Nanobody variants against small ribosomal subunit protein uS8c

Target, uS8c: MVNDTIADMLTGIRNANLAKHKVARVKATKITRCLANVLKEEGLIQNFEEIENNLQNELLISLKYKGKKRQPIITALKRISKPGLRGYANHKELPRVLGGLGIAILSTSSGIMTDQTARHKGCGGEVLCYIW

Starting nanobody, numbered sequentially along its chain: EVKLVESGGGLVQPGGSLRLSCAASGGTLSNVDVGWYRQTPGKQRDLVADIMDDGPTNYGDSVKGRFTISRDNTKNTVYLQMNSLKPEDTAVYYCARASDGVMVVGGDGYDYWGQGTQVTVSS

In silico complex, binder last:
């Protein structure tokens, strides 16, 4: 829906990658900062920084490309848990749909983390998105 | 299970035109990312064109200005109009569809693939 900040972030990243832009601009919120940090640590983005604005701060997300054709590192994104339709997963059930090549990002009682980290900690949570 | 069937391939002279069709059963081609890829023997599949769930289109550099992707929701079909065909366009053309809710950026993001249709451009 219009109020899904995570979906807006994923769409912004997708659109910027398709256009081969160096950066994507997304709203800076607690959840988008956490997601951007996970993406950076997983090597799916180069970096991010927050830009101050009187109305709404933004994150500038530096996108990664590879090769001479400048192919994006990220190949697909899927919003899983939405307002009004939440998706939960046991750490053992994640990311079989991706064959192990991608990540799932979860909101757990211990914070926002990947499926790999959640598996090591033995915790489950709300699956926010898949990225691969 | 979504199944995709390509049609409209064939033999055509250089400079000619073809229109490929991708029809789906067991699912819709509306509101999902759909793409056309092509492959010659011994090479990887290359993006020809795709159309995003919300309408934007992208084209491979070698086909820009000559090919047009479009979607007809009433017929549950995606088309690839190929004009000004060149011998280099000779390949097997594949239709690809994302799973529901997936925003594709690259070819590895497509989950459903058709069997392909041969396009041959020769004098």
């Amino acid at each position: 829906m219009v109020n899904d900040t995570i979906a807006d972030m994923l769409t912004g990243i997708r659109n910027a990658n398709l256009a081969k832009h160096k950066v994507a601009r997304v709203k800076a919120t607690k959840i988008t900062r956490c997601l951007a940090n996970v993406l950076k640590e997983e090597g799916l983005i180069q970096n991010f920084e927050e830009i101050e604005n009187n109305l709404q701060n933004e994150l500038l997300i530096s996108l990664k490309y590879k090769g001479k054709k400048r192919q994006p590192i990220i190949t697909a994104l899927k919003r899983i848990s939405k307002p009004g339709l939440r998706g939960y997963a046991n750490h053992k059930e994640l990311p079989r749909v991706l064959g192990g090549l991608g990540i799932a990002i979860l909101s757990t009682s211990s914070g926002i983390m990947t499926d790999q980290t959640a598996r090591h900690k033995g915790c489950g949570g709300e699956v926010l998105c898949y990225i691969w | 299970e979504v199944k995709l069937v390509e049609s409209g391939g064939g033999l055509v002279q250089p400079g000619g035109s073809l229109r490929l069709s991708c029809a789906a059963s067991g699912g819709t081609l509306s509101n999902v990312d759909v793409g056309w890829y092509r492959q010659t023997p011994g090479k990887q599949r290359d993006l020809v064109a795709d159309i995003m769930d919300d309408g934007p289109t992208n084209y491979g550099d070698s086909v820009k200005g000559r090919f047009t992707i479009s979607r007809d929701n009433t017929k549950n079909t995606v088309y690839l109009q190929m004009n000004s065909l060149k011998p280099e366009d000779t390949a097997v053309y594949y239709c690809a569809r994302a799973s529901d809710g997936v925003m594709v950026v690259g070819g590895d993001g497509y989950d459903y693939w058709g069997q392909g249709t041969q396009v041959t451009v020769s004098s």

All structures and outcomes here come from computed predictions of the interface, not from measurements.

1. Problem: The starting nanobody is the first template, the best design so far. How does the CDR1 replacement D33E compare with it? Solution: The variant is a far poorer predicted binder. Binder D33 forms a salt bridge with target R14, whereas the E33 variant cannot be placed reliably. Both side chains are acidic, so the extra length probably spoils the fit.

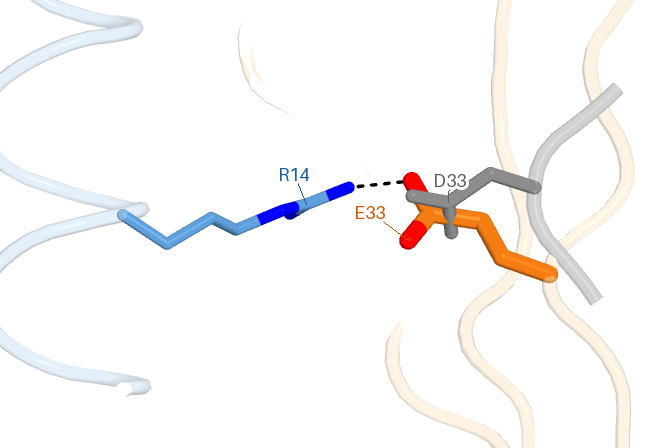
D33E beside target R14, with the old side chain gray, the new one orange and target residues blue. Throughout, dashed lines are the polar contacts of just the one model drawn; some don't hold up in repeat predictions, and the text doesn't count them.

2. Problem: What does M52F in CDR2 do? Solution: It gives a poorer predicted binder. Binder M52 rests against target R14 and L18, and with phenylalanine the binding arrangement becomes uncertain. A rigid ring may not fit where a flexible chain does.

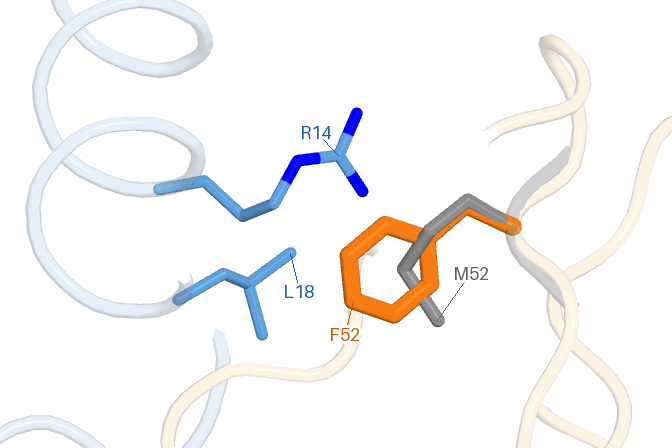
M52F overlaid on the template's pose, with target R14 and L18.

3. Problem: How does N58V in CDR2 fare? Solution: This better predicted binder becomes the template. Binder N58 only grazes target L18, while V58 packs against target N15. Elsewhere, binder Q44 meets target K69, binder L47 meets target L18, and binder M52 leaves L18. Binder D50 gains a salt bridge to target R14 as D53 and D54 lose theirs, so the benefit may reflect a wider resettling of the interface.

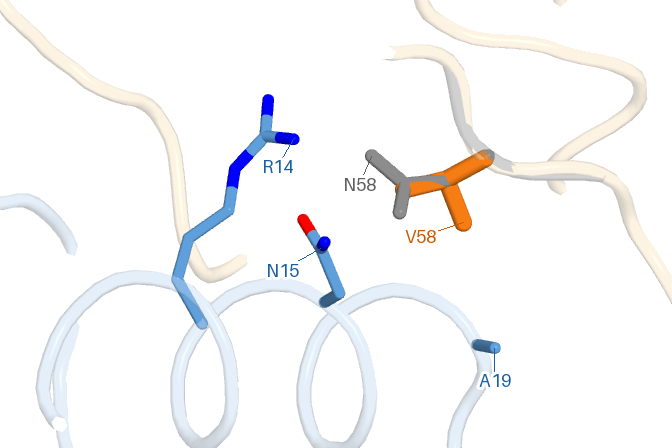
N58V with target R14, N15 and A19, the earlier binder overlaid on the variant's pose.

4. Problem: What follows from G109Y in CDR3? Solution: A much poorer predicted binder results. Binder G109 makes slight contact with target T75, and the variant has no dependable placement. The loop may need glycine's small size or flexibility.

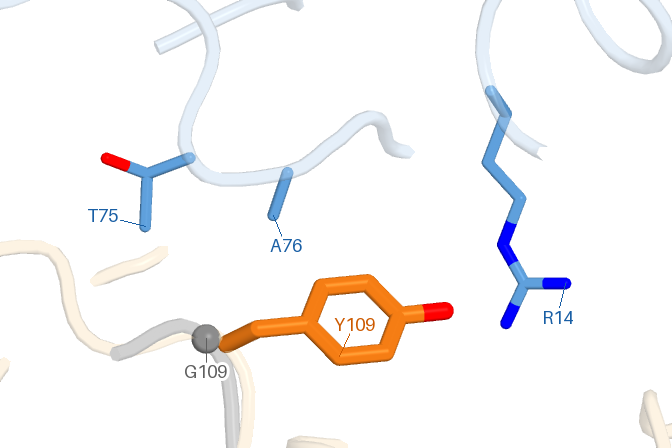
G109Y overlaid on the template's pose, with target R14, T75 and A76.

5. Problem: How do D50I in CDR2 and V102F in CDR3 perform together? Solution: They make a far poorer predicted binder. In the template, D50 pairs with target R14 and touches L18, while binder V102 lies against target W132. The variant's pose is uncertain. Losing the charge is a plausible cause, but the two effects cannot be separated here.

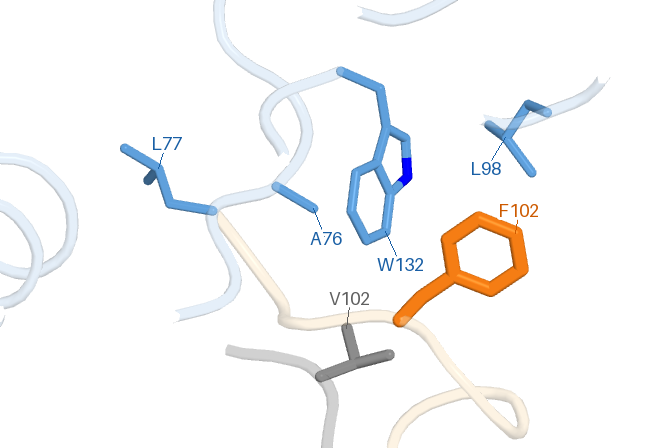
V102F with target A76, L77, L98 and W132.

6. Problem: What about D50G alone? Solution: It too is a far poorer predicted binder, with no reliable pose. Glycine can neither pair with target R14 nor offer a side chain to L18, which suggests that the aspartate matters in its own right.

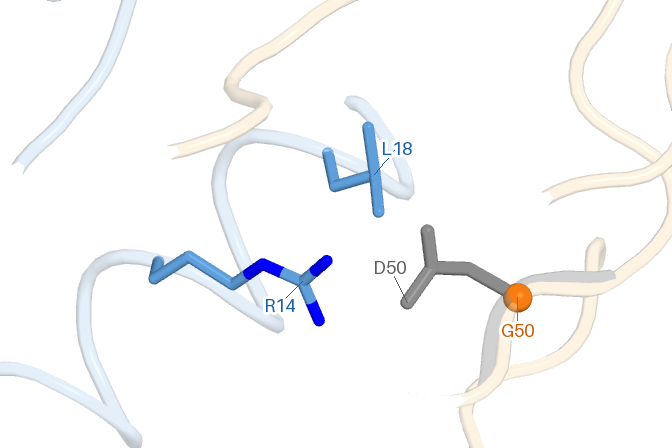
D50G overlaid on the template's pose, with target R14 and L18.

7. Problem: What is the effect of V105F in CDR3? Solution: The variant is a better predicted binder and is carried forward. Both residues contact target R14, N17, I74, A76 and L77 and form backbone hydrogen bonds with L18 and T75. The ring trades packing against T75 for I13, probably filling the space between helix and strand more fully. Binder G101 gains a backbone bond to target R79, while binder G106 loses one to target T75.

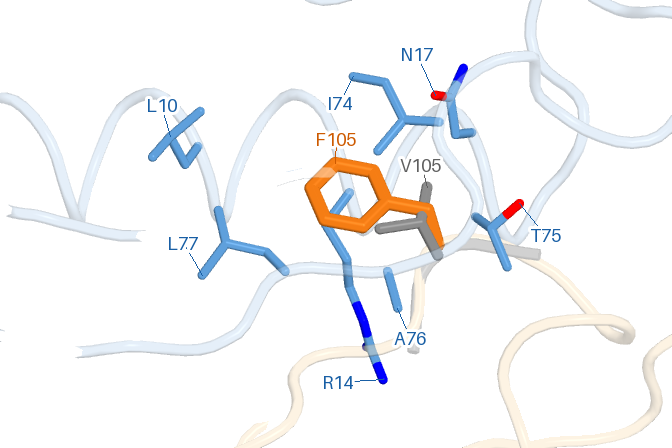
V105F with target L10, R14, N17, I74, T75, A76 and L77.

8. Problem: How does M52F fare alongside M103Y in CDR3? Solution: The pair yields a much poorer predicted binder, of uncertain placement. Both template methionines touch target T11 and R14, and M103 also packs against target L77 and bonds to its backbone. Two rings may crowd this patch. M52F was already unfavorable on an earlier template, so the share due to M103Y is unknown.

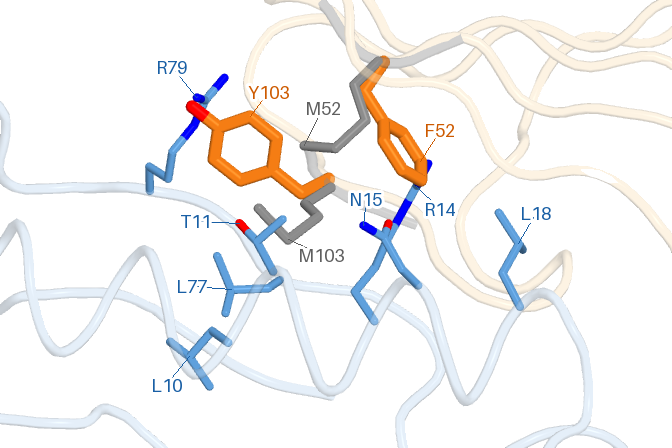
M103Y and M52F overlaid on the template's pose, with target L10, T11, R14, N15, L18, L77 and R79.

9. Problem: What happens with M52S? Solution: It is about as good a predicted binder, and the template keeps M52. Methionine lies against target T11 and R14, whereas serine scarcely reaches R14. That packing seems dispensable, and the position appears to tolerate shrinking better than aromatic bulk.

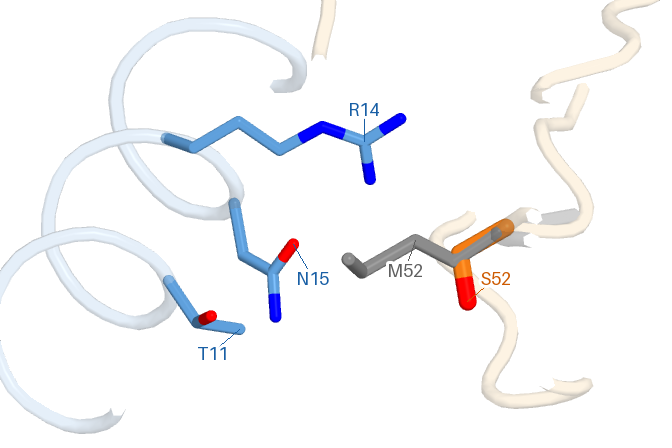
M52S with target T11, R14 and N15.

10. Problem: What comes of combining D33Q with V104F in CDR3? Solution: This is a far poorer predicted binder, without a trustworthy pose. In the template, target R14 forms a salt bridge with binder D33 and a hydrogen bond with the backbone of binder V104. Lost charge, added bulk or both could disturb that arrangement.

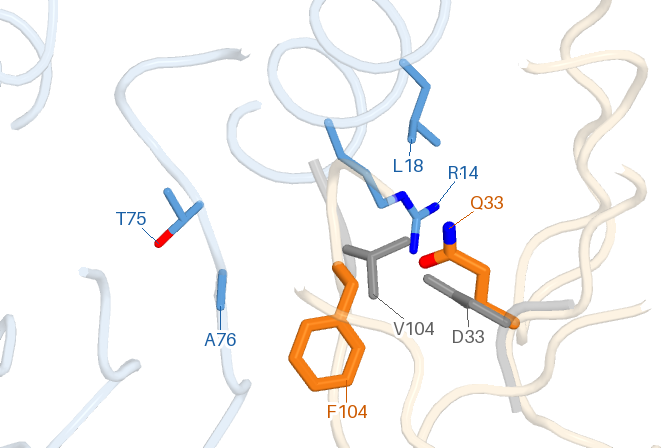
V104F and D33Q with target R14, L18, T75 and A76.

11. Problem: How does D50Y do together with D108N in CDR3? Solution: The combination is a much poorer predicted binder. Binder D50 engages target R14 and L18, and binder D108 touches target Q71, but the variant cannot be positioned with confidence. Given D50G, losing D50 may be explanation enough, leaving the effect of D108N unresolved.

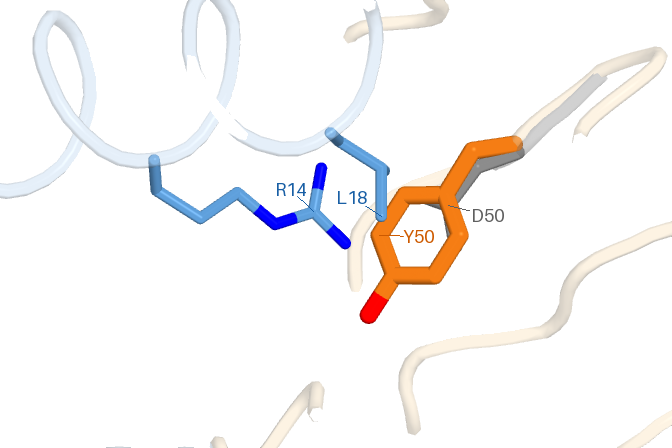
D50Y overlaid on the template's pose, with target R14 and L18.

12. Problem: What does V104D do? Solution: It produces a far poorer predicted binder, whose pose is unclear. Binder V104 bonds to target R14 through its backbone, which aspartate could also do, so that contact does not explain the result. Valine's preference for an extended backbone may help shape the loop.

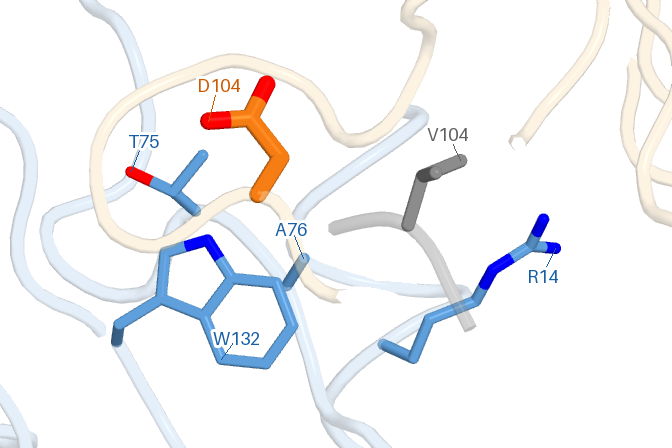
V104D overlaid on the template's pose, with target R14, T75, A76 and W132.

13. Problem: How do F105Y and Y110F, both in CDR3, compare with the template? Solution: Together they give a far poorer predicted binder that lacks a reliable placement. Binder F105 sits among target residues including I13, I74 and L77, while binder Y110 only brushes target R14 and L18. Burying a hydroxyl at 105 could be costly, though neither replacement is tested alone.

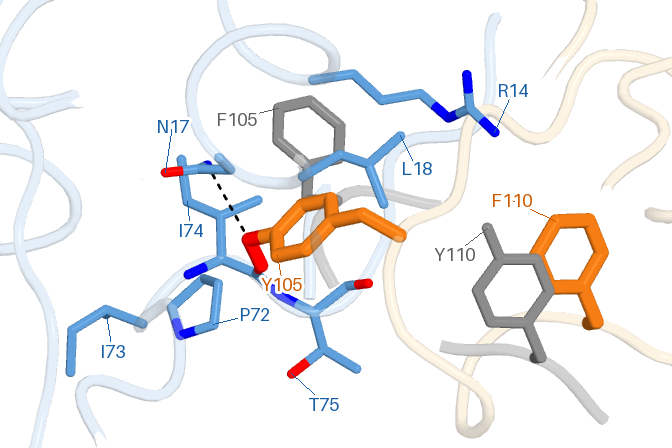
F105Y and Y110F with target R14, N17, L18, P72, I73, I74 and T75.

14. Problem: What is the outcome of G106Y in CDR3? Solution: The variant is a much poorer predicted binder. Binder G106 lightly touches target L18, Q71, P72 and T75. Tyrosine packs against Q71 and P72 and forms a backbone bond with T75, but binder F105 loses its backbone bond to target L18. The new contacts may come at the expense of the neighbor's fit.

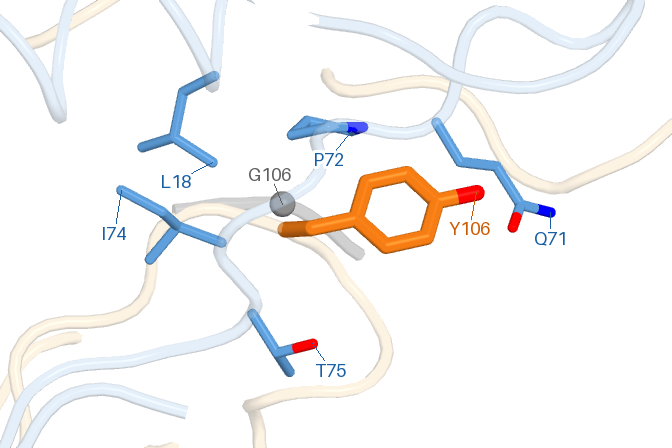
G106Y with target L18, Q71, P72, I74 and T75.

15. Problem: How does M103T fare? Solution: A far poorer predicted binder emerges, with no settled pose. Binder M103 reaches target T11, R14 and L77 and pairs with the backbone of L77. Short, polar and branched near the backbone, threonine probably suits this site badly.

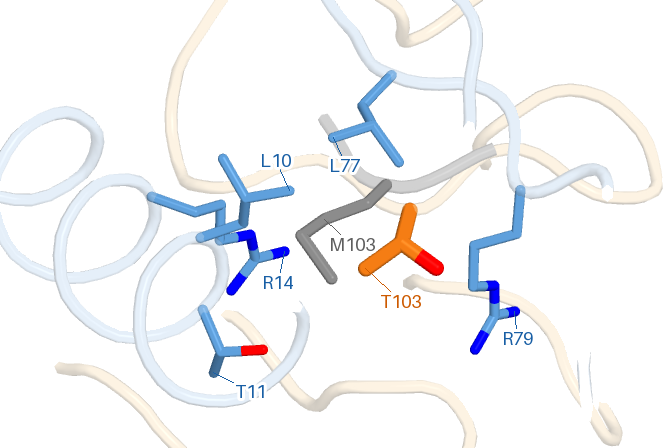
M103T overlaid on the template's pose, with target L10, T11, R14, L77 and R79.

16. Problem: What results from V104Y? Solution: It makes a much poorer predicted binder. The template's backbone bond from V104 to target R14 gives way to an uncertain arrangement. Since aspartate also fares badly, a compact, nonpolar side chain seems preferred.

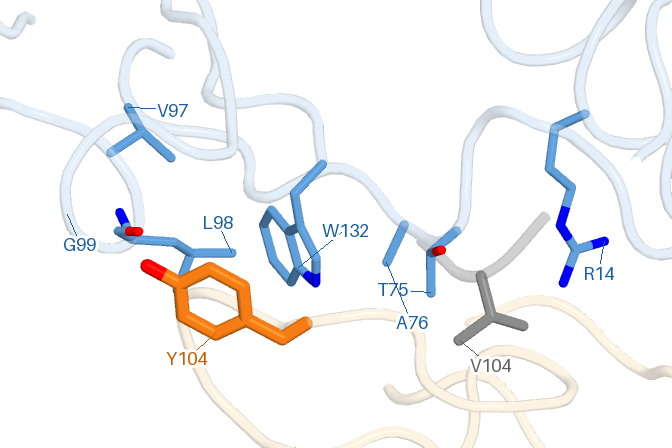
V104Y overlaid on the template's pose, with target R14, T75, A76, V97, L98, G99 and W132.

17. Problem: What do M103L and G107E in CDR3 do together? Solution: They give a better predicted binder, and both are kept. Binder L103 retains packing with target R14 and the backbone bond to L77, but not methionine's packing with T11 and L77. Binder E107 keeps glycine's backbone hydrogen bond to target Q71 and adds one from its side chain. That bond may help, but neither replacement can be credited alone.

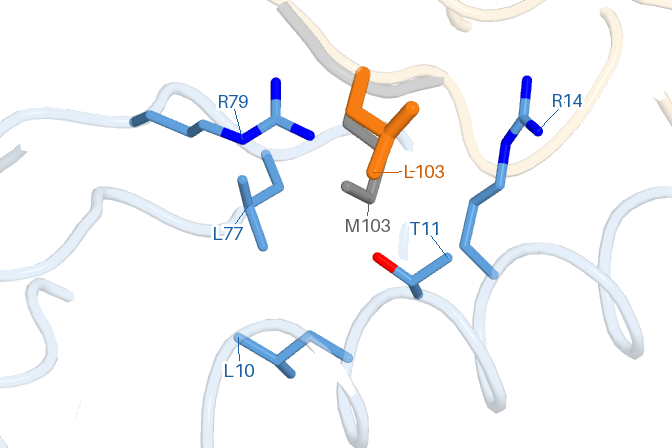
M103L with target L10, T11, R14, L77 and R79.

The best design overall carries N58V, M103L, V105F and G107E. It is a far better predicted binder than the starting nanobody, and its interface is modelled with confidence.

Final sequence: EVKLVESGGGLVQPGGSLRLSCAASGGTLSNVDVGWYRQTPGKQRDLVADIMDDGPTVYGDSVKGRFTISRDNTKNTVYLQMNSLKPEDTAVYYCARASDGVLVFGEDGYDYWGQGTQVTVSS

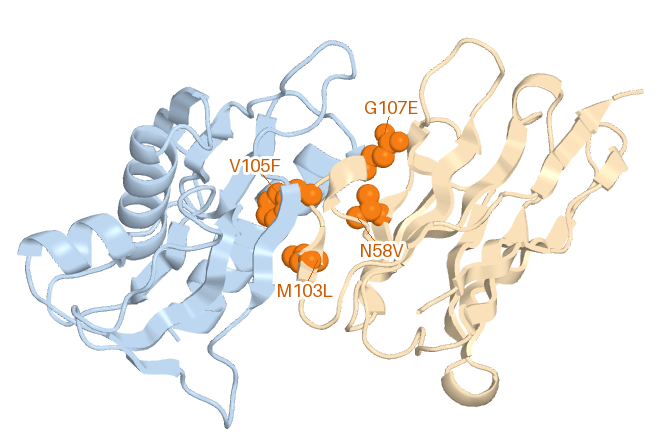
The final complex, with the target pale blue, the binder pale orange and side chains that differ from the start as orange spheres.

Against this target, the predictions favor a binder that surrounds target R14 and runs CDR3 along the strand from target T75 to R79. Aspartates at binder positions 33 and 50 supply the salt bridges to R14, while binder G101, L103 and F105 pair with the strand's backbone. The preferred CDR3 side chains are nonpolar: phenylalanine at 105, valine at 104, and leucine or methionine at 103, with V102 against target K78 and W132.

Around this core, the predictions favor valine at binder position 58, against target N15 and L18, and accommodate glutamate at 107, bonded to target Q71. Binder position 52 accepts methionine or serine. They disfavor lengthening D33, removing D50, threonine at 103, aspartate at 104, and the aromatic replacements tried singly at 52, 104, 106 and 109.